# Fitting a helical minibinder to YciE

The target is YciE, a ferritin-like metal-binding protein from the Terrabacteria group, possibly represented here by a single domain: MFLAHYLGLLHRSERELAGALRDVAADHRDEADVFHICRRLAERCDDHVGRLAPFVERYAEDAPDEPRRLHSALFDGTRAGGLGLLRDLHDLYLMAAECDVTWTLIGQAAQGARDEKPAGVVARCETETAIQLLWLRTRMKQAAPRALVVAT

The starting design is a 79-residue minibinder: MDKKEAKKFFRSLIRDLRKILKKIDEEEKTADEEQKEKLDKQMARIYDLIFDLTEIFFDYFDDDDDDIIDEIFEILFIQ

A model of the two together, with the target as the first chain:
């Protein structure tokens, strides 16, 4: 069943986004909002992973081994200089957008099956993912003038 | 209270929470490591409150008003 495959992909993508958010927080500790907000967003990703687990387990027998990740790699190690924060936020945005699209697709599948249990999980997690995207976009807008115009 | 007034109230509430964040940040500049850890925990809780309120606001006013979310997050700029 392809739904089992997509649940596995989302489960993995949320775990990887949580890790990336924590890495970016650690690398930008001097930016208090980035540090604290990225750690909170990572906790929301952990919560999403936990809410997915019953569904991933229910369909595990039909799923392949751990699916290949959908996300682009977050750069390992620090990105120094004035562009580093903007690049890191951009990578986080793309990873969160991948999660958001996958939540939408799983939500459509749940509606087609008329299964209320996954629909409630999807609605909550989609809302939280939408707010992650909005913050990341707004924070990139704030960072862009310094990174793109001032930095050399 | 109409939708416009509710947005102004919410914006004011977030602005007050940011003032508390700034006071904690200033206090942290002269704190020792034990006090810094305590202040970091307080900052983390305040950022949690801000995002919980943003989630409530997002649900309450629903998704037809994305520009207010941009304004709310702009208030969080450290400066």

The site spans two helical stretches of the target. Its nonpolar middle includes Ile37, Leu41, Ile131, Leu134 and Trp135, bordered by polar residues such as Asp33, His36 and Arg40. The binder lays its second and third helices across this surface.

All structures and binding outcomes here are computational predictions, presumably reasonable guesses but not measured results. Each mutant changes the binder and is compared with the parent sequence, meaning the best design so far.

## Around the target's Ile131 and Arg40

Modelling Phe58Val suggests essentially unchanged binding. On the binder's second helix, Phe58 rests against the target's Ile131 and Leu134, while the smaller valine reaches only Ile131. The ring seems dispensable, though small contact changes elsewhere may offset its loss. The parent sequence stays.

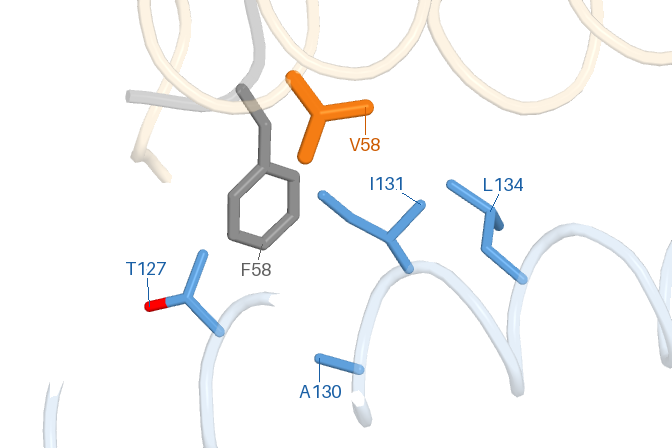
Phe58Val beside the target's Ile131 and Leu134, with the old side chain gray, the new one orange and target residues blue. These views use one predicted model apiece and draw its polar contacts as dashes; only those that persist from model to model count as bonds in the text.

For Asp48Glu/Phe73His, the predicted change in binding is a large decrease, and the mutant cannot be placed reliably. The binder's Phe73, on the third helix, had covered the target's Ile131, Leu134, Trp135 and Thr138. A smaller, more polar histidine plausibly suits that patch poorly, but the longer acid at binder position 48 may share the blame.

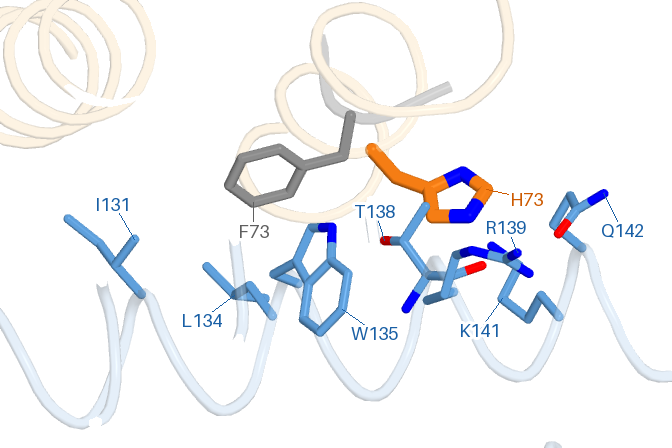
Phe73His laid onto the parent's pose, near the target's Ile131, Leu134, Trp135 and Thr138.

Carrying Phe58Met, the binder is expected to attach more firmly. Methionine keeps the contact with the target's Ile131 and gives up Leu134, just as valine did, so the contacts alone do not explain the gain. Its long, flexible chain may simply fit more comfortably. This mutant becomes the parent sequence.

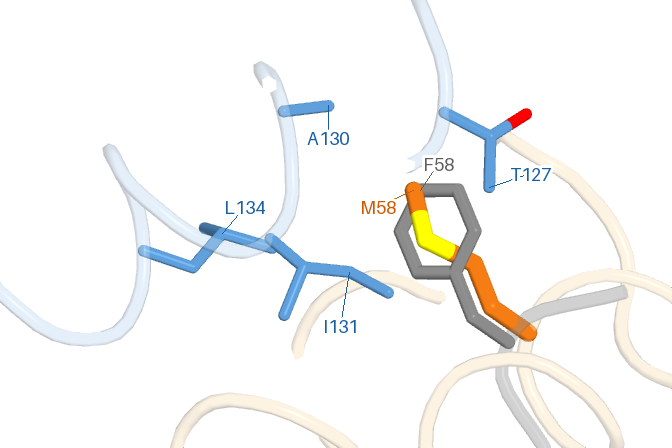
Phe58Met with the target's Thr127, Ala130, Ile131 and Leu134.

The calculation for Asp48Tyr/Met58Leu predicts much poorer binding. The binder's Asp48 trades a salt bridge with the target's Arg40 for a tyrosine lying against Arg40 and Arg44, and leucine fails to keep methionine's hold on the target's Ile131. The binder shifts, and its Asp52 loses a salt bridge too. Either substitution could be responsible.

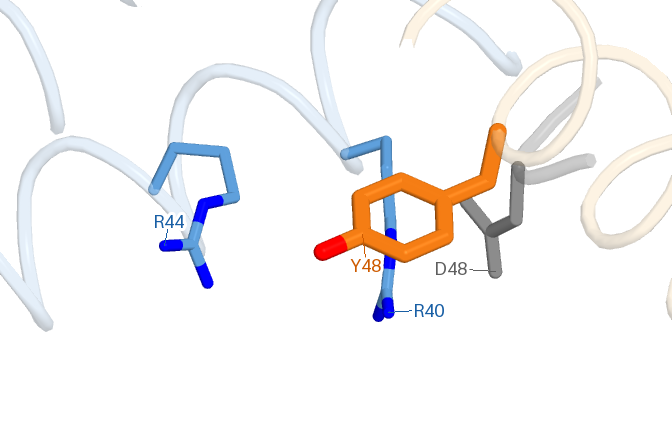
Asp48Tyr next to the target's Arg40 and Arg44.

Predicted binding falls steeply with Asp52Tyr/Phe73Trp, leaving no dependable bound arrangement. Tyrosine removes the charge that paired the binder's Asp52 with the target's Arg40, while tryptophan puts a larger ring where phenylalanine met the target's Leu134 and Trp135. Lost attraction and crowding are both plausible causes.

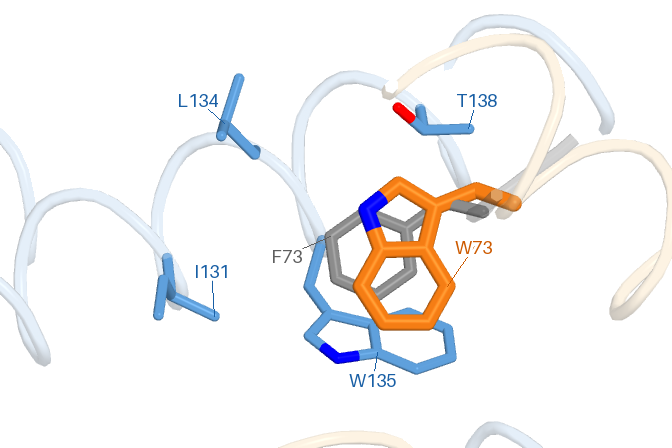
Phe73Trp with the target's Ile131, Leu134, Trp135 and Thr138.

## The middle of the second helix

With Ala44Lys/Phe51Arg, the binder is predicted to hold on less firmly. Its Phe51 had spanned both stretches of the site, touching the target's Ile37, Arg40, Leu41, Ile131 and Trp135, whereas its Ala44 only grazed the target's His36. The mutant sits differently, and neither new side chain finds a lasting partner.

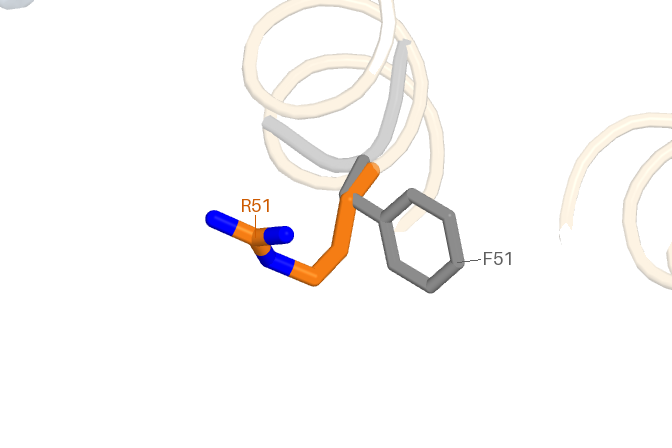
Phe51Arg, with the old binder laid onto the new pose and no target residue near enough to draw.

Modelling Phe51Arg alone suggests far poorer binding, with no trustworthy placement on the target. This substitution is therefore enough to do the damage, probably because it brings a positive charge into a nonpolar patch beside the target's Arg40. The contacts do not say why the double mutant suffers less.

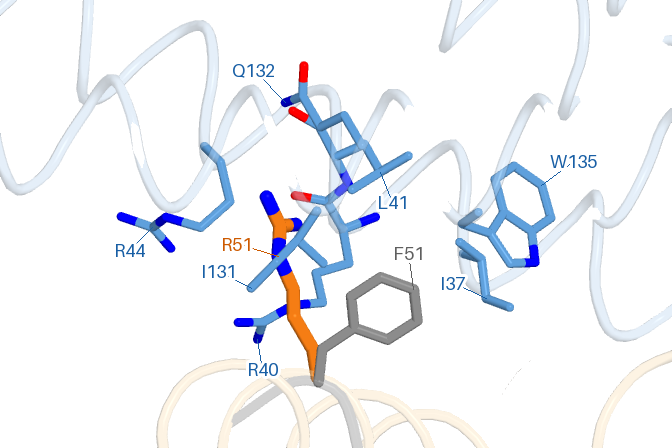
Phe51Arg laid onto the parent's pose, among the target's Ile37, Arg40, Leu41, Ile131 and Trp135.

## The third helix and its neighbours

For Asp59His/Phe77Tyr, the computed change in binding is an increase. The binder's Phe77 had leaned on the target's Arg139 and Gln142. Tyrosine keeps both, adds Thr138, and forms hydrogen bonds with the target's Asp33 and Trp135. At binder position 59, a faint touch on the target's Thr127 gives way to no consistent contact. The new hydroxyl is the likelier explanation, though it is not tested alone, and both substitutions join the parent sequence.

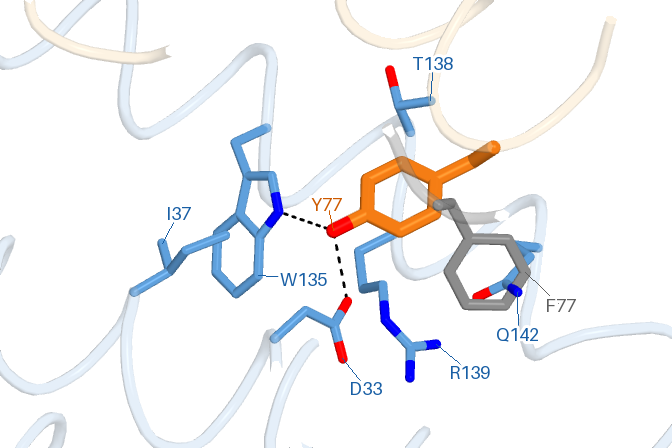
Phe77Tyr among the target's Asp33, Trp135, Thr138, Arg139 and Gln142.

A binder carrying Thr54Ile/Tyr77Arg is expected to attach less firmly. Isoleucine meets the target's Ile131 as threonine did. Arginine, however, loses tyrosine's hydrogen bonds and most of its packing, and puts a positive charge beside the target's Arg139. That makes binder position 77 the stronger suspect.

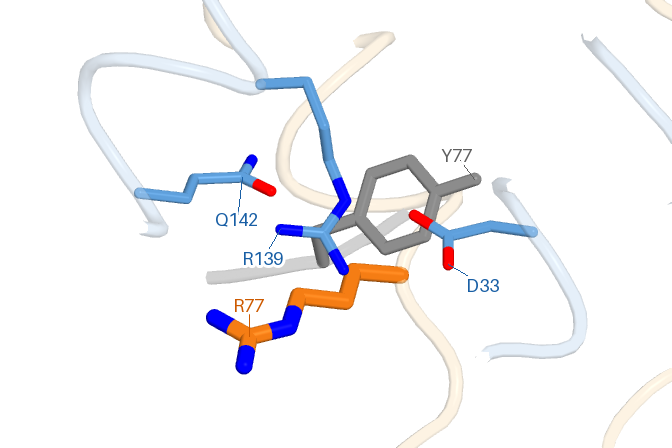
Tyr77Arg near the target's Asp33, Arg139 and Gln142, with the old binder laid onto the new pose.

The prediction for Asp66Lys/Asp70Ala is better binding. The binder's Asp66 had no regular partner, but lysine reaches the target's Leu134, presumably with the hydrocarbon part of its chain. Binder position 70 only skims the surface before and after. Removing two acids from a very acidic stretch may also ease repulsion within the binder. The pair is carried forward.

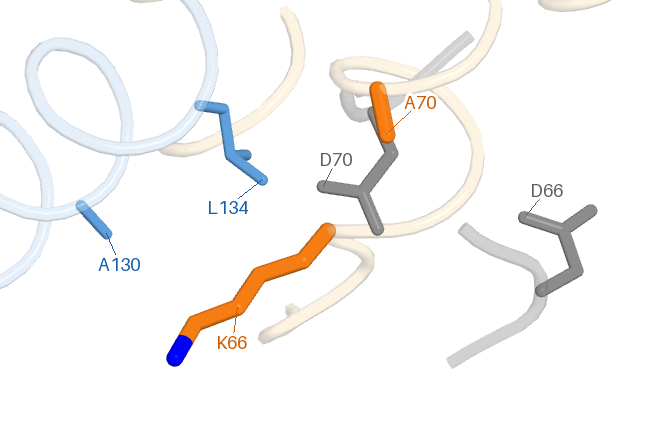
Asp66Lys/Asp70Ala near the target's Ala130 and Leu134, with the old binder laid onto the new pose.

## The target's His36 and the edges of the site

Ala44Ser/Asp48Glu brings a decrease in predicted binding. Serine stays against the target's His36, where alanine now sits in the parent. The binder's Asp48 had made a salt bridge and a backbone hydrogen bond with the target's Arg40, which glutamate merely brushes. The extra length may misplace the charge, although serine could contribute too.

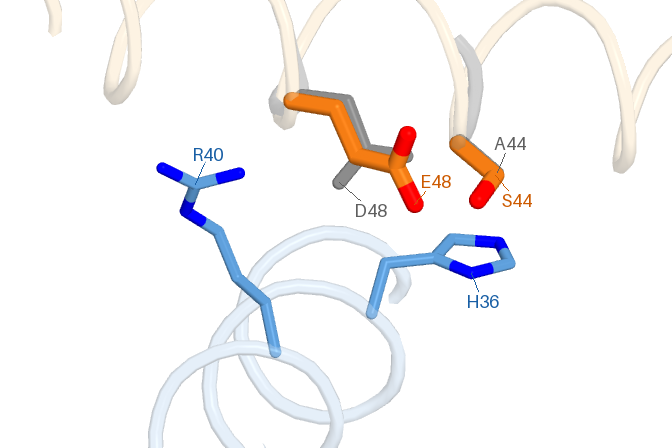
Ala44Ser/Asp48Glu beside the target's His36 and Arg40.

With Asp2Ser/Ile69Val, the binder is expected to attach about as firmly as before. Its position 2, on the first helix, makes no sustained contact either way, and valine preserves isoleucine's contact with the target's Leu134. The parent sequence is retained.

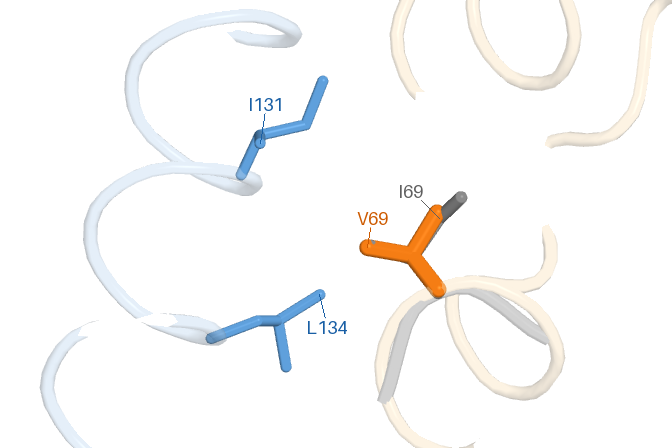
Ile69Val near the target's Ile131 and Leu134.

Modelling Met43Glu suggests poorer binding. Glutamate still touches the target's Ala32, but the binder's Asp40 loses its hydrogen bond to the target's His36, and the binder's Phe51 slips off the target's Ile37 and Ile131. A charge at this spot seems to disturb the seating of the second helix.

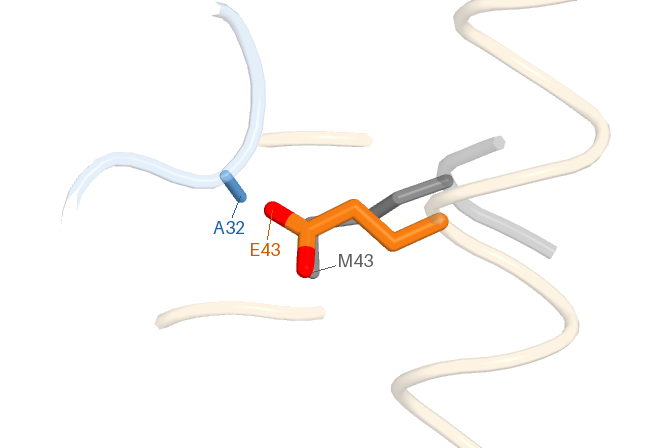
Met43Glu beside the target's Ala32.

For Asp63Leu, the computed change in binding is negligible. This binder loop position has no stable partner as either an acid or a hydrophobe. The binder's Lys66 picks up a contact with the target's Ala130, to no evident benefit, and the substitution is not kept.

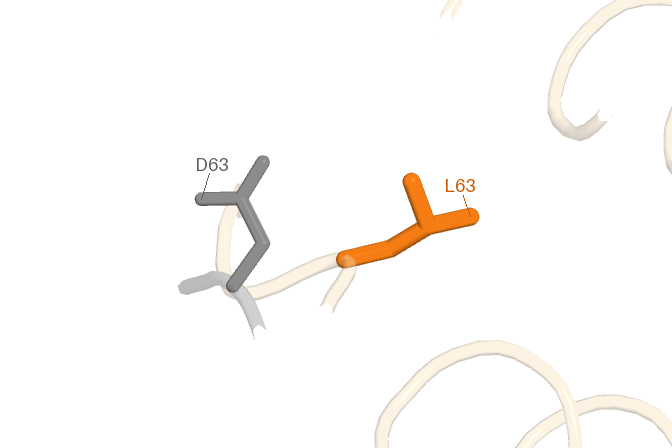
Asp63Leu, with no target residue close enough to show.

## Along the target's Arg40 and Arg44

Carrying Ala44Asn/Phe51Asp, the binder is predicted to attach far less firmly. Both new residues engage the target's Arg40, asparagine by a hydrogen bond and aspartate by a salt bridge. Yet phenylalanine's broad packing is gone, along with alanine's contact with the target's His36, and the binder moves. New polar bonds apparently cannot repay the lost nonpolar fit.

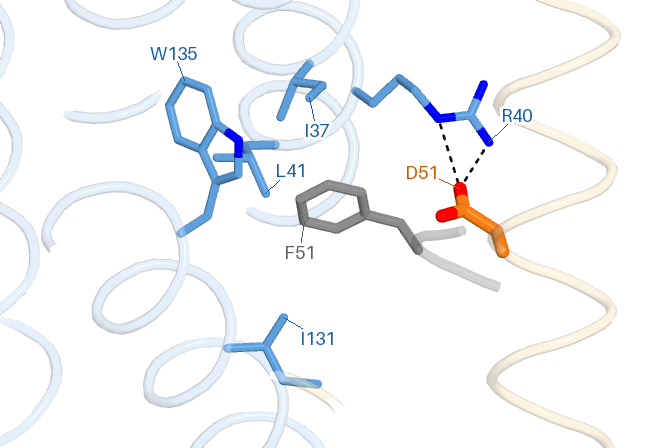
Phe51Asp among the target's Ile37, Arg40, Leu41, Ile131 and Trp135.

The calculation for Asp48Phe/Ala70Ser predicts roughly unchanged binding. Phenylalanine gives up aspartate's bonds to the target's Arg40 and instead lies against His36 and Arg40, while serine remains as marginal as alanine was. Packing may be able to stand in for this salt bridge, but the parent sequence stays.

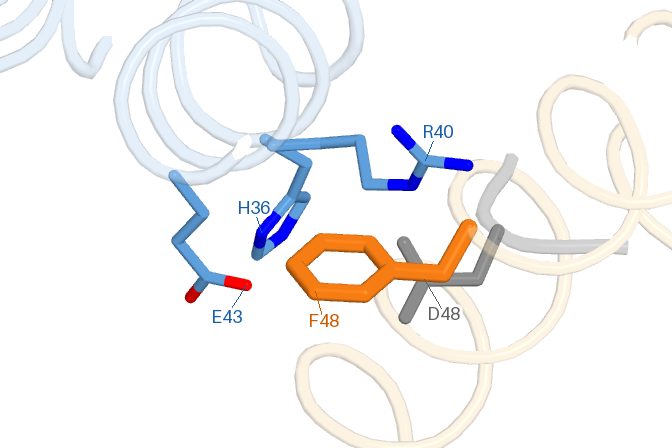
Asp48Phe with the target's His36, Arg40 and Glu43.

Ala44Gly makes no real difference to predicted binding. Losing the methyl group loosens contact with the target's His36, while the binder's Asp40 gains a backbone hydrogen bond to that histidine. The two effects may cancel, and alanine is kept.

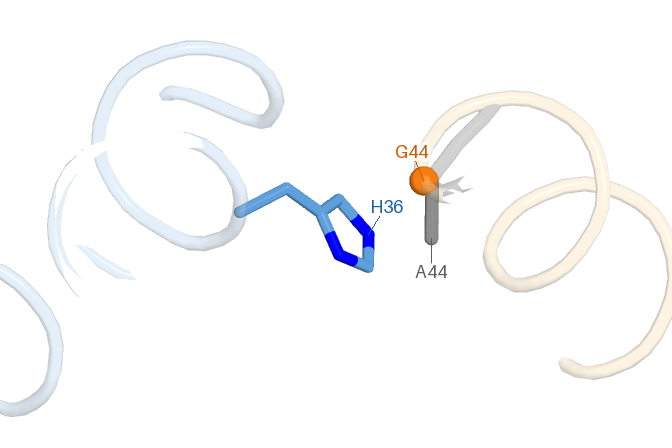
Ala44Gly beside the target's His36.

With Asp48Glu/Glu55Lys, the binder's grip is expected to weaken. Its Glu55 had formed salt bridges with the target's Arg40 and Arg44 while sitting near the target's like-charged Glu128. Lysine reverses the bargain, pairing with Glu128 but facing Arg44. The binder's Glu48 keeps a salt bridge to the target's Arg40 but lacks aspartate's backbone hydrogen bond, so both substitutions may matter.

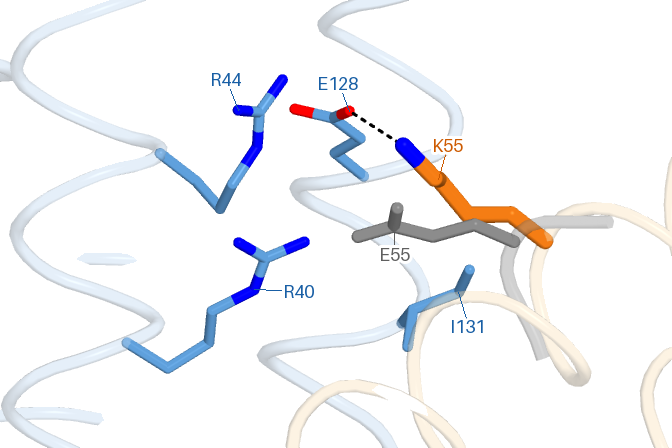
Glu55Lys among the target's Arg40, Arg44, Glu128 and Ile131.

Modelling Glu55Val suggests little change in binding. Valine keeps the contact with the target's Ile131 and sheds both the salt bridges to its arginines and the repulsion from its Glu128. Glutamate's charge may thus bring little net benefit in such mixed surroundings. The parent sequence stands.

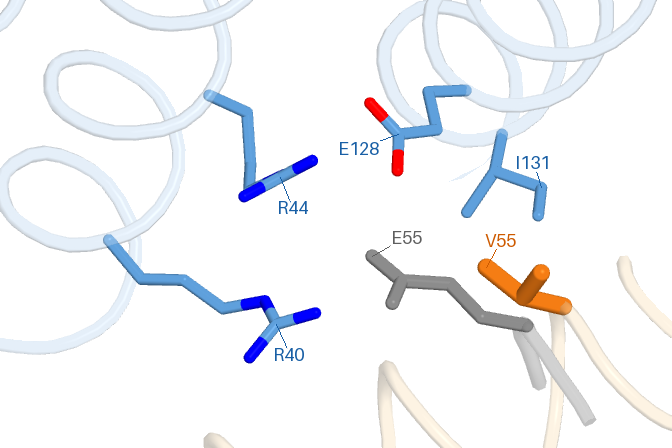
Glu55Val with the target's Arg40, Arg44, Glu128 and Ile131.

## The interface as a whole

The best design carries Phe58Met/Asp59His/Asp66Lys/Asp70Ala/Phe77Tyr. It is predicted to bind far better than the starting design, through a confidently modelled interface.

Its sequence is: MDKKEAKKFFRSLIRDLRKILKKIDEEEKTADEEQKEKLDKQMARIYDLIFDLTEIFMHYFDDDDKDIIAEIFEILYIQ

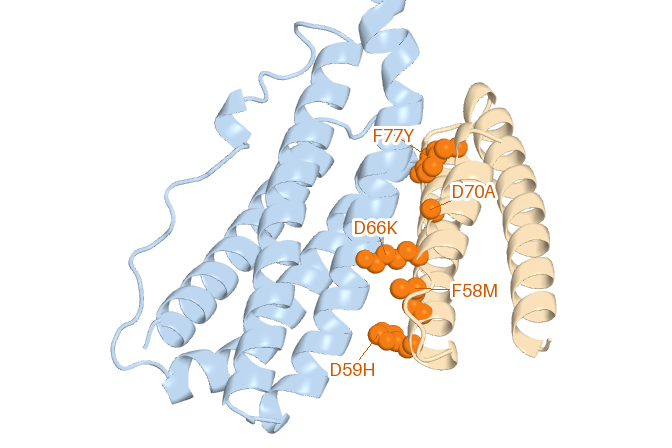
The final complex, with the target pale blue, the binder pale orange and side chains that differ from the start as orange spheres.

The predictions favor a binder that covers YciE's nonpolar middle with phenylalanines at positions 51 and 73. The case is clearest at 51, where every mutant with a charged replacement fares worse. Histidine and tryptophan at 73 also look unsuitable, though each comes with a second substitution. Around this core, the favored binder has methionine at 58, methionine rather than glutamate at 43, and a tyrosine at 77 that can both pack and hydrogen bond to the target's Asp33 and Trp135. That tyrosine's gain is shared with the binder's His59, which in the final model touches the target's Arg124 and Thr127. Lysine and alanine at binder positions 66 and 70 are likewise favored as a pair over two aspartates.

At the rim, the binder's Asp48, Asp52 and Glu55 gather around the target's Arg40, but not every salt bridge appears necessary: mutants with phenylalanine at 48 or valine at 55 hold level. Glutamate at 48, lysine at 55 and arginine at 77 appear only in double mutants with weaker predicted binding and deserve caution. Above all, the predictions favor keeping the central aromatic packing intact, even where giving it up would buy a new salt bridge.